Editing a nanobody against a Gordonia toxin 50 domain protein

The target is a bacterial toxin 50 domain-containing protein from Gordonia sp., possibly just one domain of it: MSKPRSRLISKPDHEFATVKGFTTAIHFGKQAKHLPGQLNYDATKSTITIGITRLQTLVELKAGTGRWEGRAGNKAVIDFGEVIGKHRDPKTGRSADTDRGTVHYSKTGAHVVPAAPNPRKGVHP

The starting nanobody, numbered sequentially rather than by an antibody scheme, is: QVQLQESGGGLVQAGGSLRLSCTTSGLTSRIFVVSWFRQAPGEEREFVGAINRILGFTDYADSVKGRFTISRDNAKNTFYLQMNSLKTEDTAVYYCAAHARISPGSRGLKEYWGQGTQVTVSS

All structures here are predicted, and the binding outcomes are computed from them rather than measured.

The first variant makes the edit G56I in the starting design, which is the parent until a better design replaces it. Binder Gly56, in CDR2, has no steady contact with the target. The edit is predicted to weaken binding greatly, and no reliable binding pose emerges. Lost contacts cannot explain this; the loop may need glycine's small size or backbone freedom.

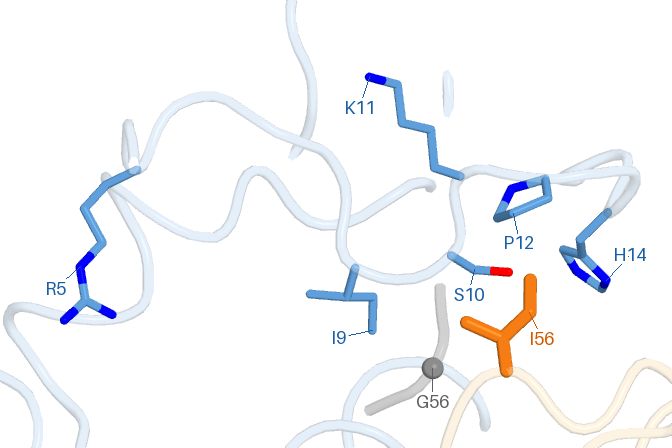
G56I is shown with the old residue in gray, the new one in orange and target residues, including Ile9, Lys11 and Pro12, in blue. Here and below, any dashes link polar atoms that lie close in one sampled model; the description keeps to bonds found in a majority of the models.

F57I replaces a CDR2 phenylalanine that rests against target Phe28, Ile52 and Thr53 and hydrogen-bonds through its backbone to Thr53. Predicted binding is sharply reduced. The variant cannot be placed with confidence, perhaps because a branched side chain covers this largely nonpolar patch less well than a flat ring.

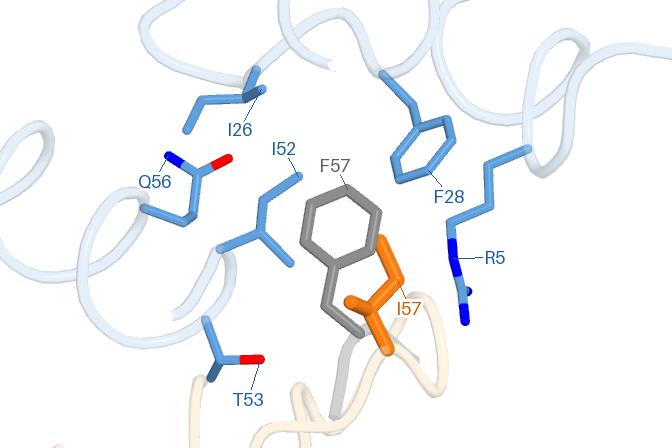
F57I is overlaid on the parent's pose beside target Phe28, Ile52 and Thr53.

L55E changes the CDR2 leucine that touches target Leu8 and Phe16. The predicted effect is strongly negative, with no dependable pose. A carboxylate probably pays too much to shed its water beside these hydrophobic residues.

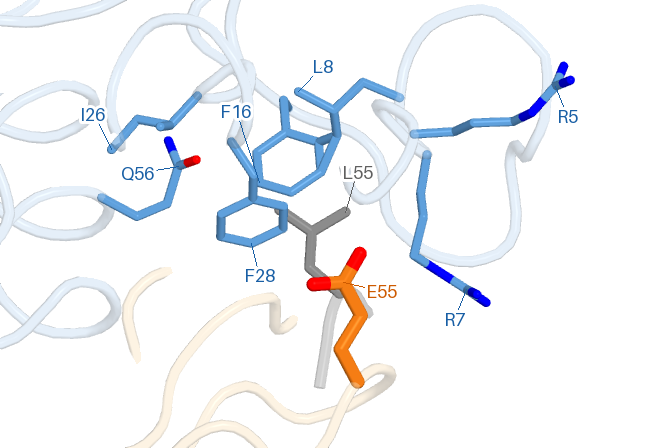
L55E appears with target Leu8, Phe16 and Ile26.

In CDR3, R101D reverses a charge. Binder Arg101 forms a salt bridge with target Glu60, hydrogen-bonds to the backbone of Glu15 and lies against Phe16. Predicted binding is greatly reduced, and the pose becomes uncertain. Aspartate is likely too short to span these partners and repelled by the glutamates.

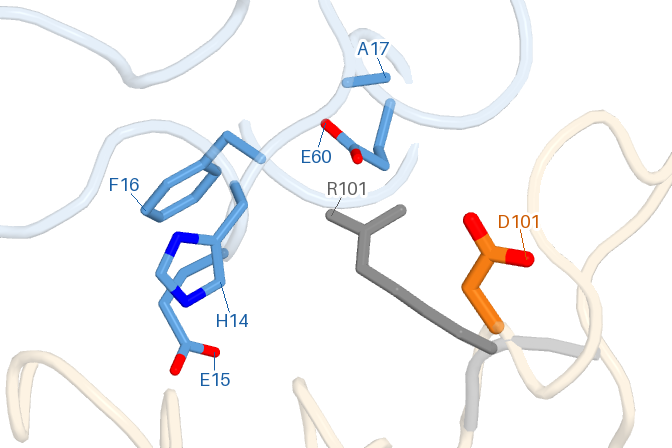
R101D is laid onto the parent's pose near target Glu15, Phe16 and Glu60.

F57L puts leucine in place of the binder's ring that meets target Phe28, Ile52 and Thr53. This is predicted to weaken binding severely, leaving no trustworthy pose. Together with the isoleucine result, it suggests that hydrophobicity alone is insufficient here.

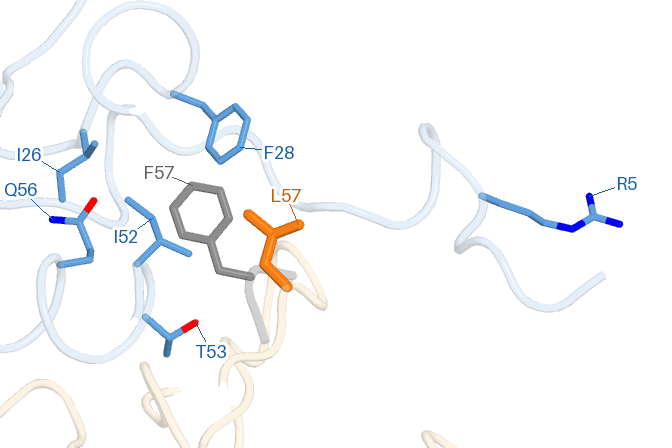
F57L is shown with target Phe28, Ile52 and Thr53.

D59H alters a CDR2 aspartate that sits against target Gly51 and Thr53, hydrogen-bonding to the Thr53 side chain and the backbone of Ile52, Thr53 and Arg54. The predicted effect is large and negative, and the binder has no clear placement. These target residues begin a helix, where exposed backbone NH groups welcome a carboxylate. The bulkier, mostly neutral histidine probably cannot cap it in the same way.

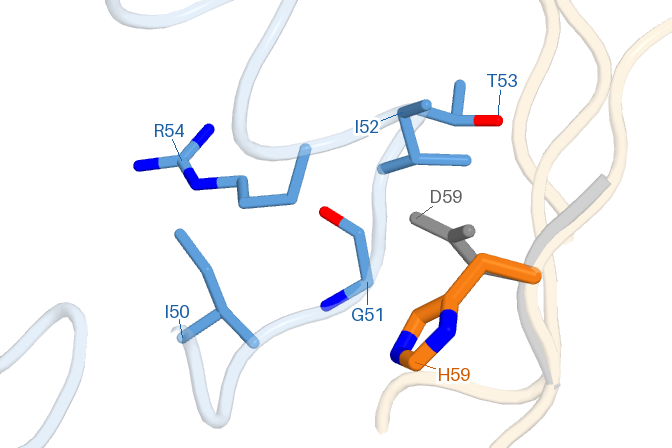
D59H is overlaid on the parent's pose at target Gly51 through Arg54.

D59S offers the same helix end a small hydroxyl in place of the carboxylate bonded to target Ile52, Thr53 and Arg54. Predicted binding is much reduced, again without a reliable pose. Serine can hydrogen-bond, so aspartate's charge and reach seem to matter.

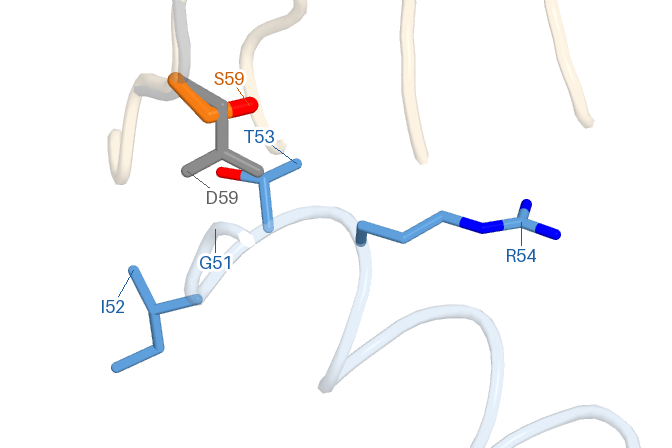
D59S is laid onto the parent's pose beside target Ile52, Thr53 and Arg54.

R107S shortens a CDR3 arginine that touches target Ala17 and Ala63 and hydrogen-bonds to the backbone of Glu60 and Ala63. The edit is predicted to weaken binding greatly. No convincing complex results, plausibly because serine cannot reach the carbonyls at the far end of the helix.

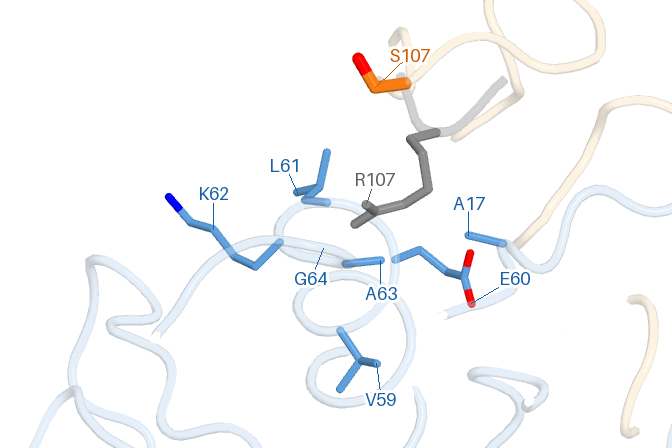
R107S appears with target Ala17, Glu60 and Ala63.

I54F enlarges the CDR2 residue lying against target Glu15 and Phe16. The predicted effect is strongly negative, and the new contacts cannot be read with confidence. There may be no room for a rigid ring.

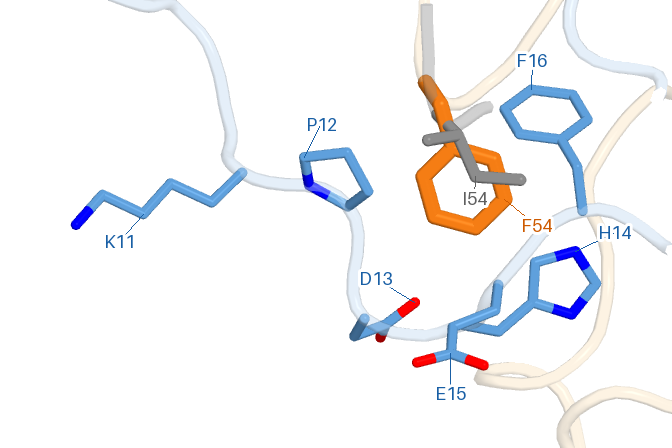
I54F is shown near target His14, Glu15 and Phe16.

L55R brings a positive charge to the binder position touching target Leu8 and Phe16. Predicted binding is sharply reduced, with no settled pose. Since glutamate fares similarly, this patch appears to disfavor charge of either sign.

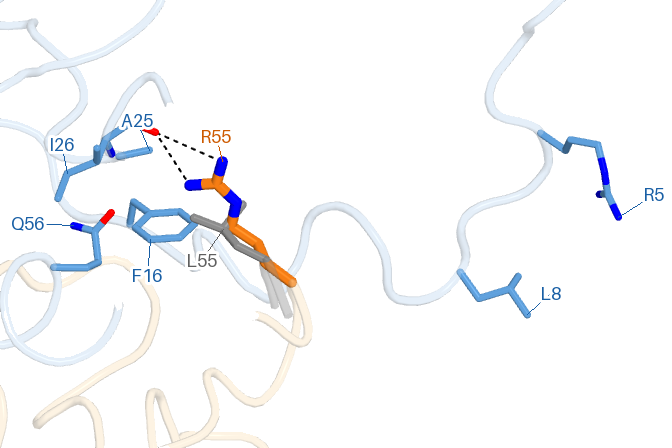
L55R appears with target Arg5, Leu8 and Phe16.

N52L replaces a CDR2 asparagine that only grazes target Thr53 and Gln56. The edit is predicted to strengthen binding, and this variant becomes the parent. Leu52 packs against both residues, and binder Ala50 now meets Thr53. Meanwhile binder Phe57 and Thr58 lose their backbone hydrogen bonds to Thr53, and Phe57 no longer rests on it. Better nonpolar packing along the helix apparently outweighs those losses.

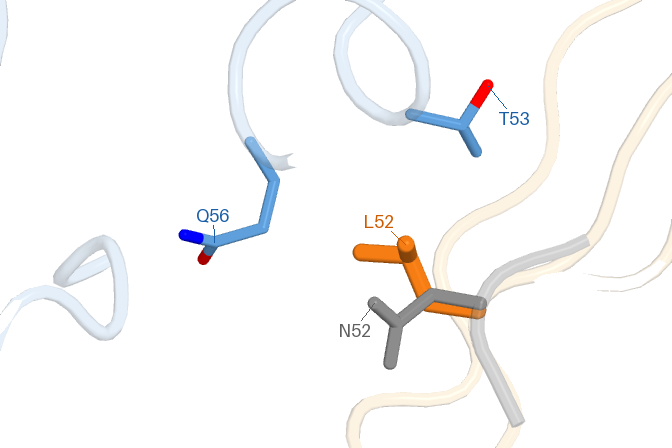
N52L is shown with target Thr53 and Gln56.

A50Y puts a large ring at the CDR2 alanine that now touches target Thr53. Against the new parent, predicted binding is greatly reduced. The pose is unresolved, and tyrosine probably crowds the helix.

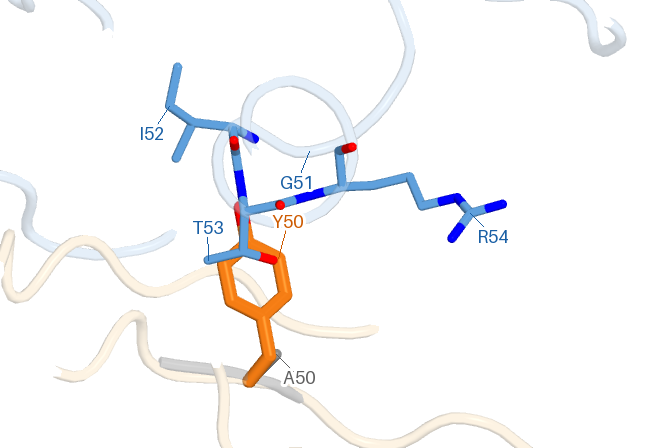
A50Y is overlaid on the parent's pose near target Gly51, Thr53 and Arg54.

F57R replaces the binder's ring, which in this parent contacts target Phe28 and Ile52. The predicted effect is strongly negative. Arg57 keeps Ile52 but loses Phe28, and the binder shifts: its Val33 and His99 reach target Thr57 and Leu61, respectively, while its Ala50 leaves Thr53 and its Leu52 leaves Gln56. All the replacements at position 57 point to a need for aromatic packing against Phe28.

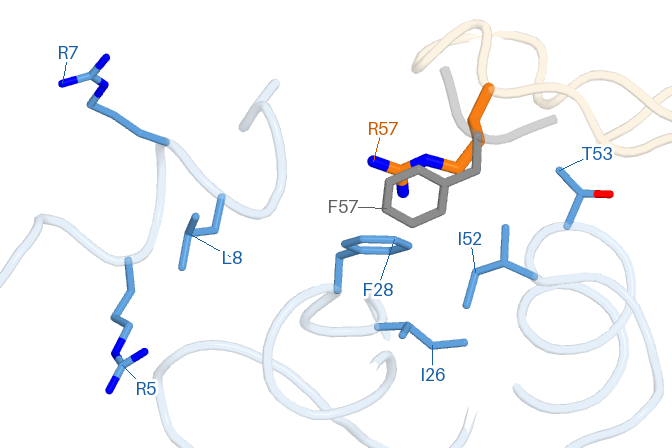
F57R appears with target Ile26, Phe28 and Ile52.

In CDR1, F32L trims a side chain that touches target Phe16, Gln56, Thr57 and Glu60. Predicted binding is improved, so the parent now carries both N52L and F32L. Leu32 keeps these contacts except Gln56. Binder Arg101 gains packing against target His14 and a hydrogen bond to its backbone, and binder Arg107 reaches Leu61. The smaller residue may let CDR3 settle closer.

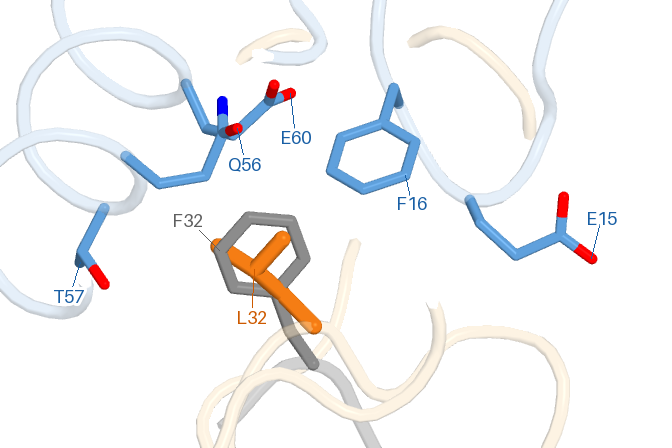
F32L is shown among target Phe16, Gln56, Thr57 and Glu60.

L52M exchanges the binder leucine on target Thr53 and Gln56 for an unbranched side chain. This is predicted to weaken binding. Met52 touches the same residues, but binder Leu32 loses target Thr57 and binder Arg101 loses Phe16. Leucine's compact shape may seat the surrounding loops better.

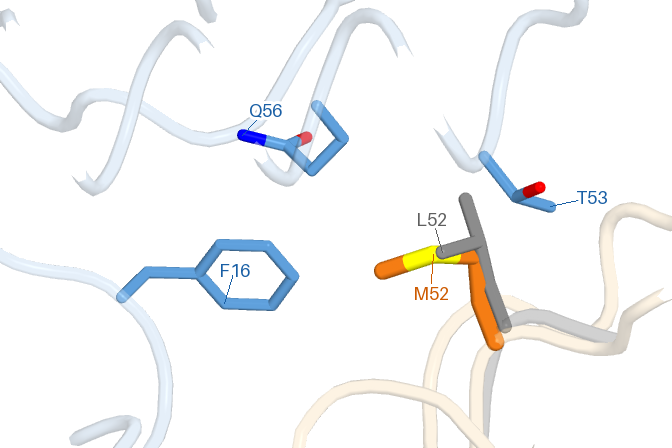
L52M appears with target Phe16, Thr53 and Gln56.

L55I moves the branch point of the binder leucine, which now rests on target Phe16. The predicted effect is negative. Ile55 loses Phe16 and only brushes Ile9. Binder His99 and Leu109 pick up target Thr57 and Glu60, respectively, while binder Arg107 leaves Leu61. Reaching Phe16 seems to take leucine's shape as well as its nonpolar character.

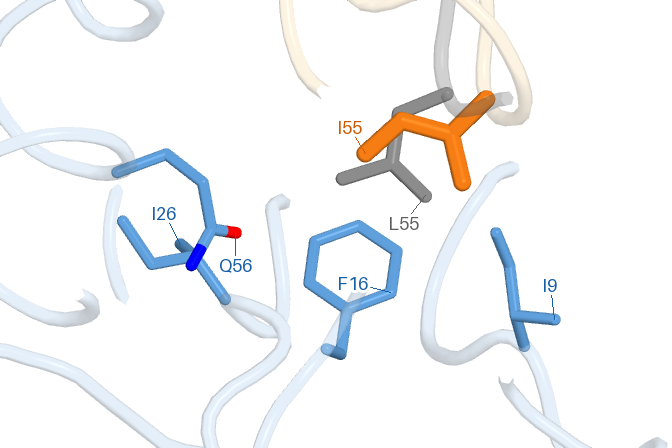
L55I is shown with target Ile9, Phe16 and Ile26.

L52A cuts the binder side chain lying on target Thr53 and Gln56 down to a methyl group. Predicted binding is severely reduced, and no credible pose remains. Alanine presumably leaves a gap against the helix.

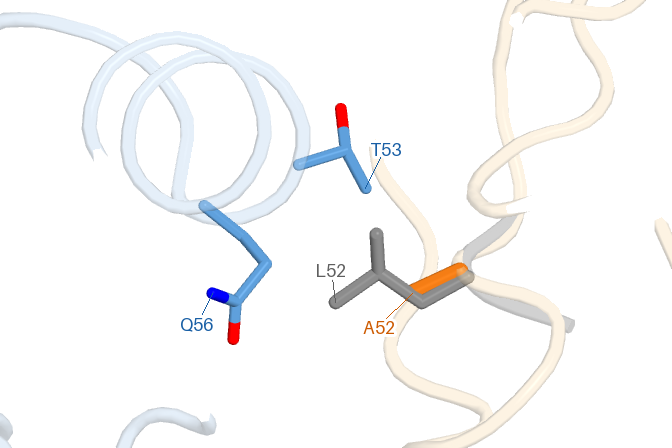
L52A is laid onto the parent's pose beside target Thr53 and Gln56.

I54Q places a polar, flexible side chain at the binder position touching target Glu15 and Phe16. The edit is predicted to strengthen binding and is kept. Gln54 retains both partners, while binder Arg101 loses its hydrogen bond to the target's His14 backbone and its packing on Phe16. The contacts do not explain the gain, though an amide may suit the neighborhood of Glu15 better than isoleucine or phenylalanine does.

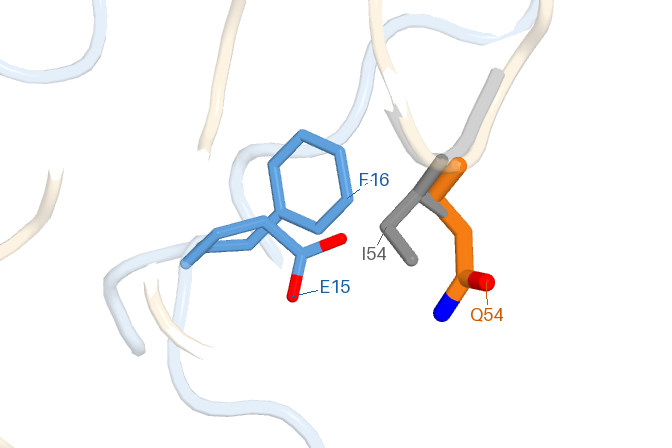
I54Q appears with target Glu15 and Phe16.

The best design combines F32L, N52L and I54Q, with a confidently modelled interface and predicted binding greatly improved over the start: QVQLQESGGGLVQAGGSLRLSCTTSGLTSRILVVSWFRQAPGEEREFVGAILRQLGFTDYADSVKGRFTISRDNAKNTFYLQMNSLKTEDTAVYYCAAHARISPGSRGLKEYWGQGTQVTVSS

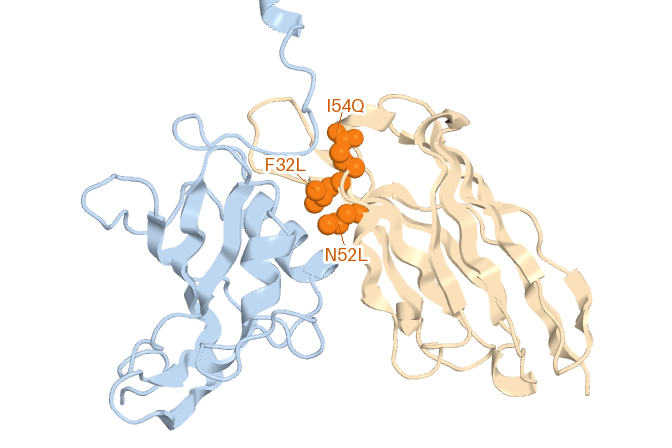
The final complex shows the target in pale blue and the binder in pale orange, with the side chains from F32L, N52L and I54Q as orange spheres.

The predictions favor a binder that holds the target helix from Ile52 to Lys62 along with the loop bearing Glu15 and Phe16. At the start of the helix, they favor the carboxylate of binder Asp59, with aromatic Phe57 against target Phe28 and Ile52. Toward its other end, they favor long, positive side chains: binder Arg101 links target Glu60 to the Glu15 backbone, and binder Arg107 finishes against Leu61 and Lys62. Binder Arg53 pairs with target Glu15 and binder Leu109 touches Leu61, though neither is tested by an edit.

Between these anchors, the predictions favor leucine at binder positions 32, 52 and 55, a small residue at 50, glutamine at 54 and glycine at 56. They argue against added bulk at 50 or 56, a ring at 54, charge or altered branching at 55, and a tiny or unbranched side chain at 52. They also disfavor giving up the ring at 57, the carboxylate at 59 or the arginines at 101 and 107.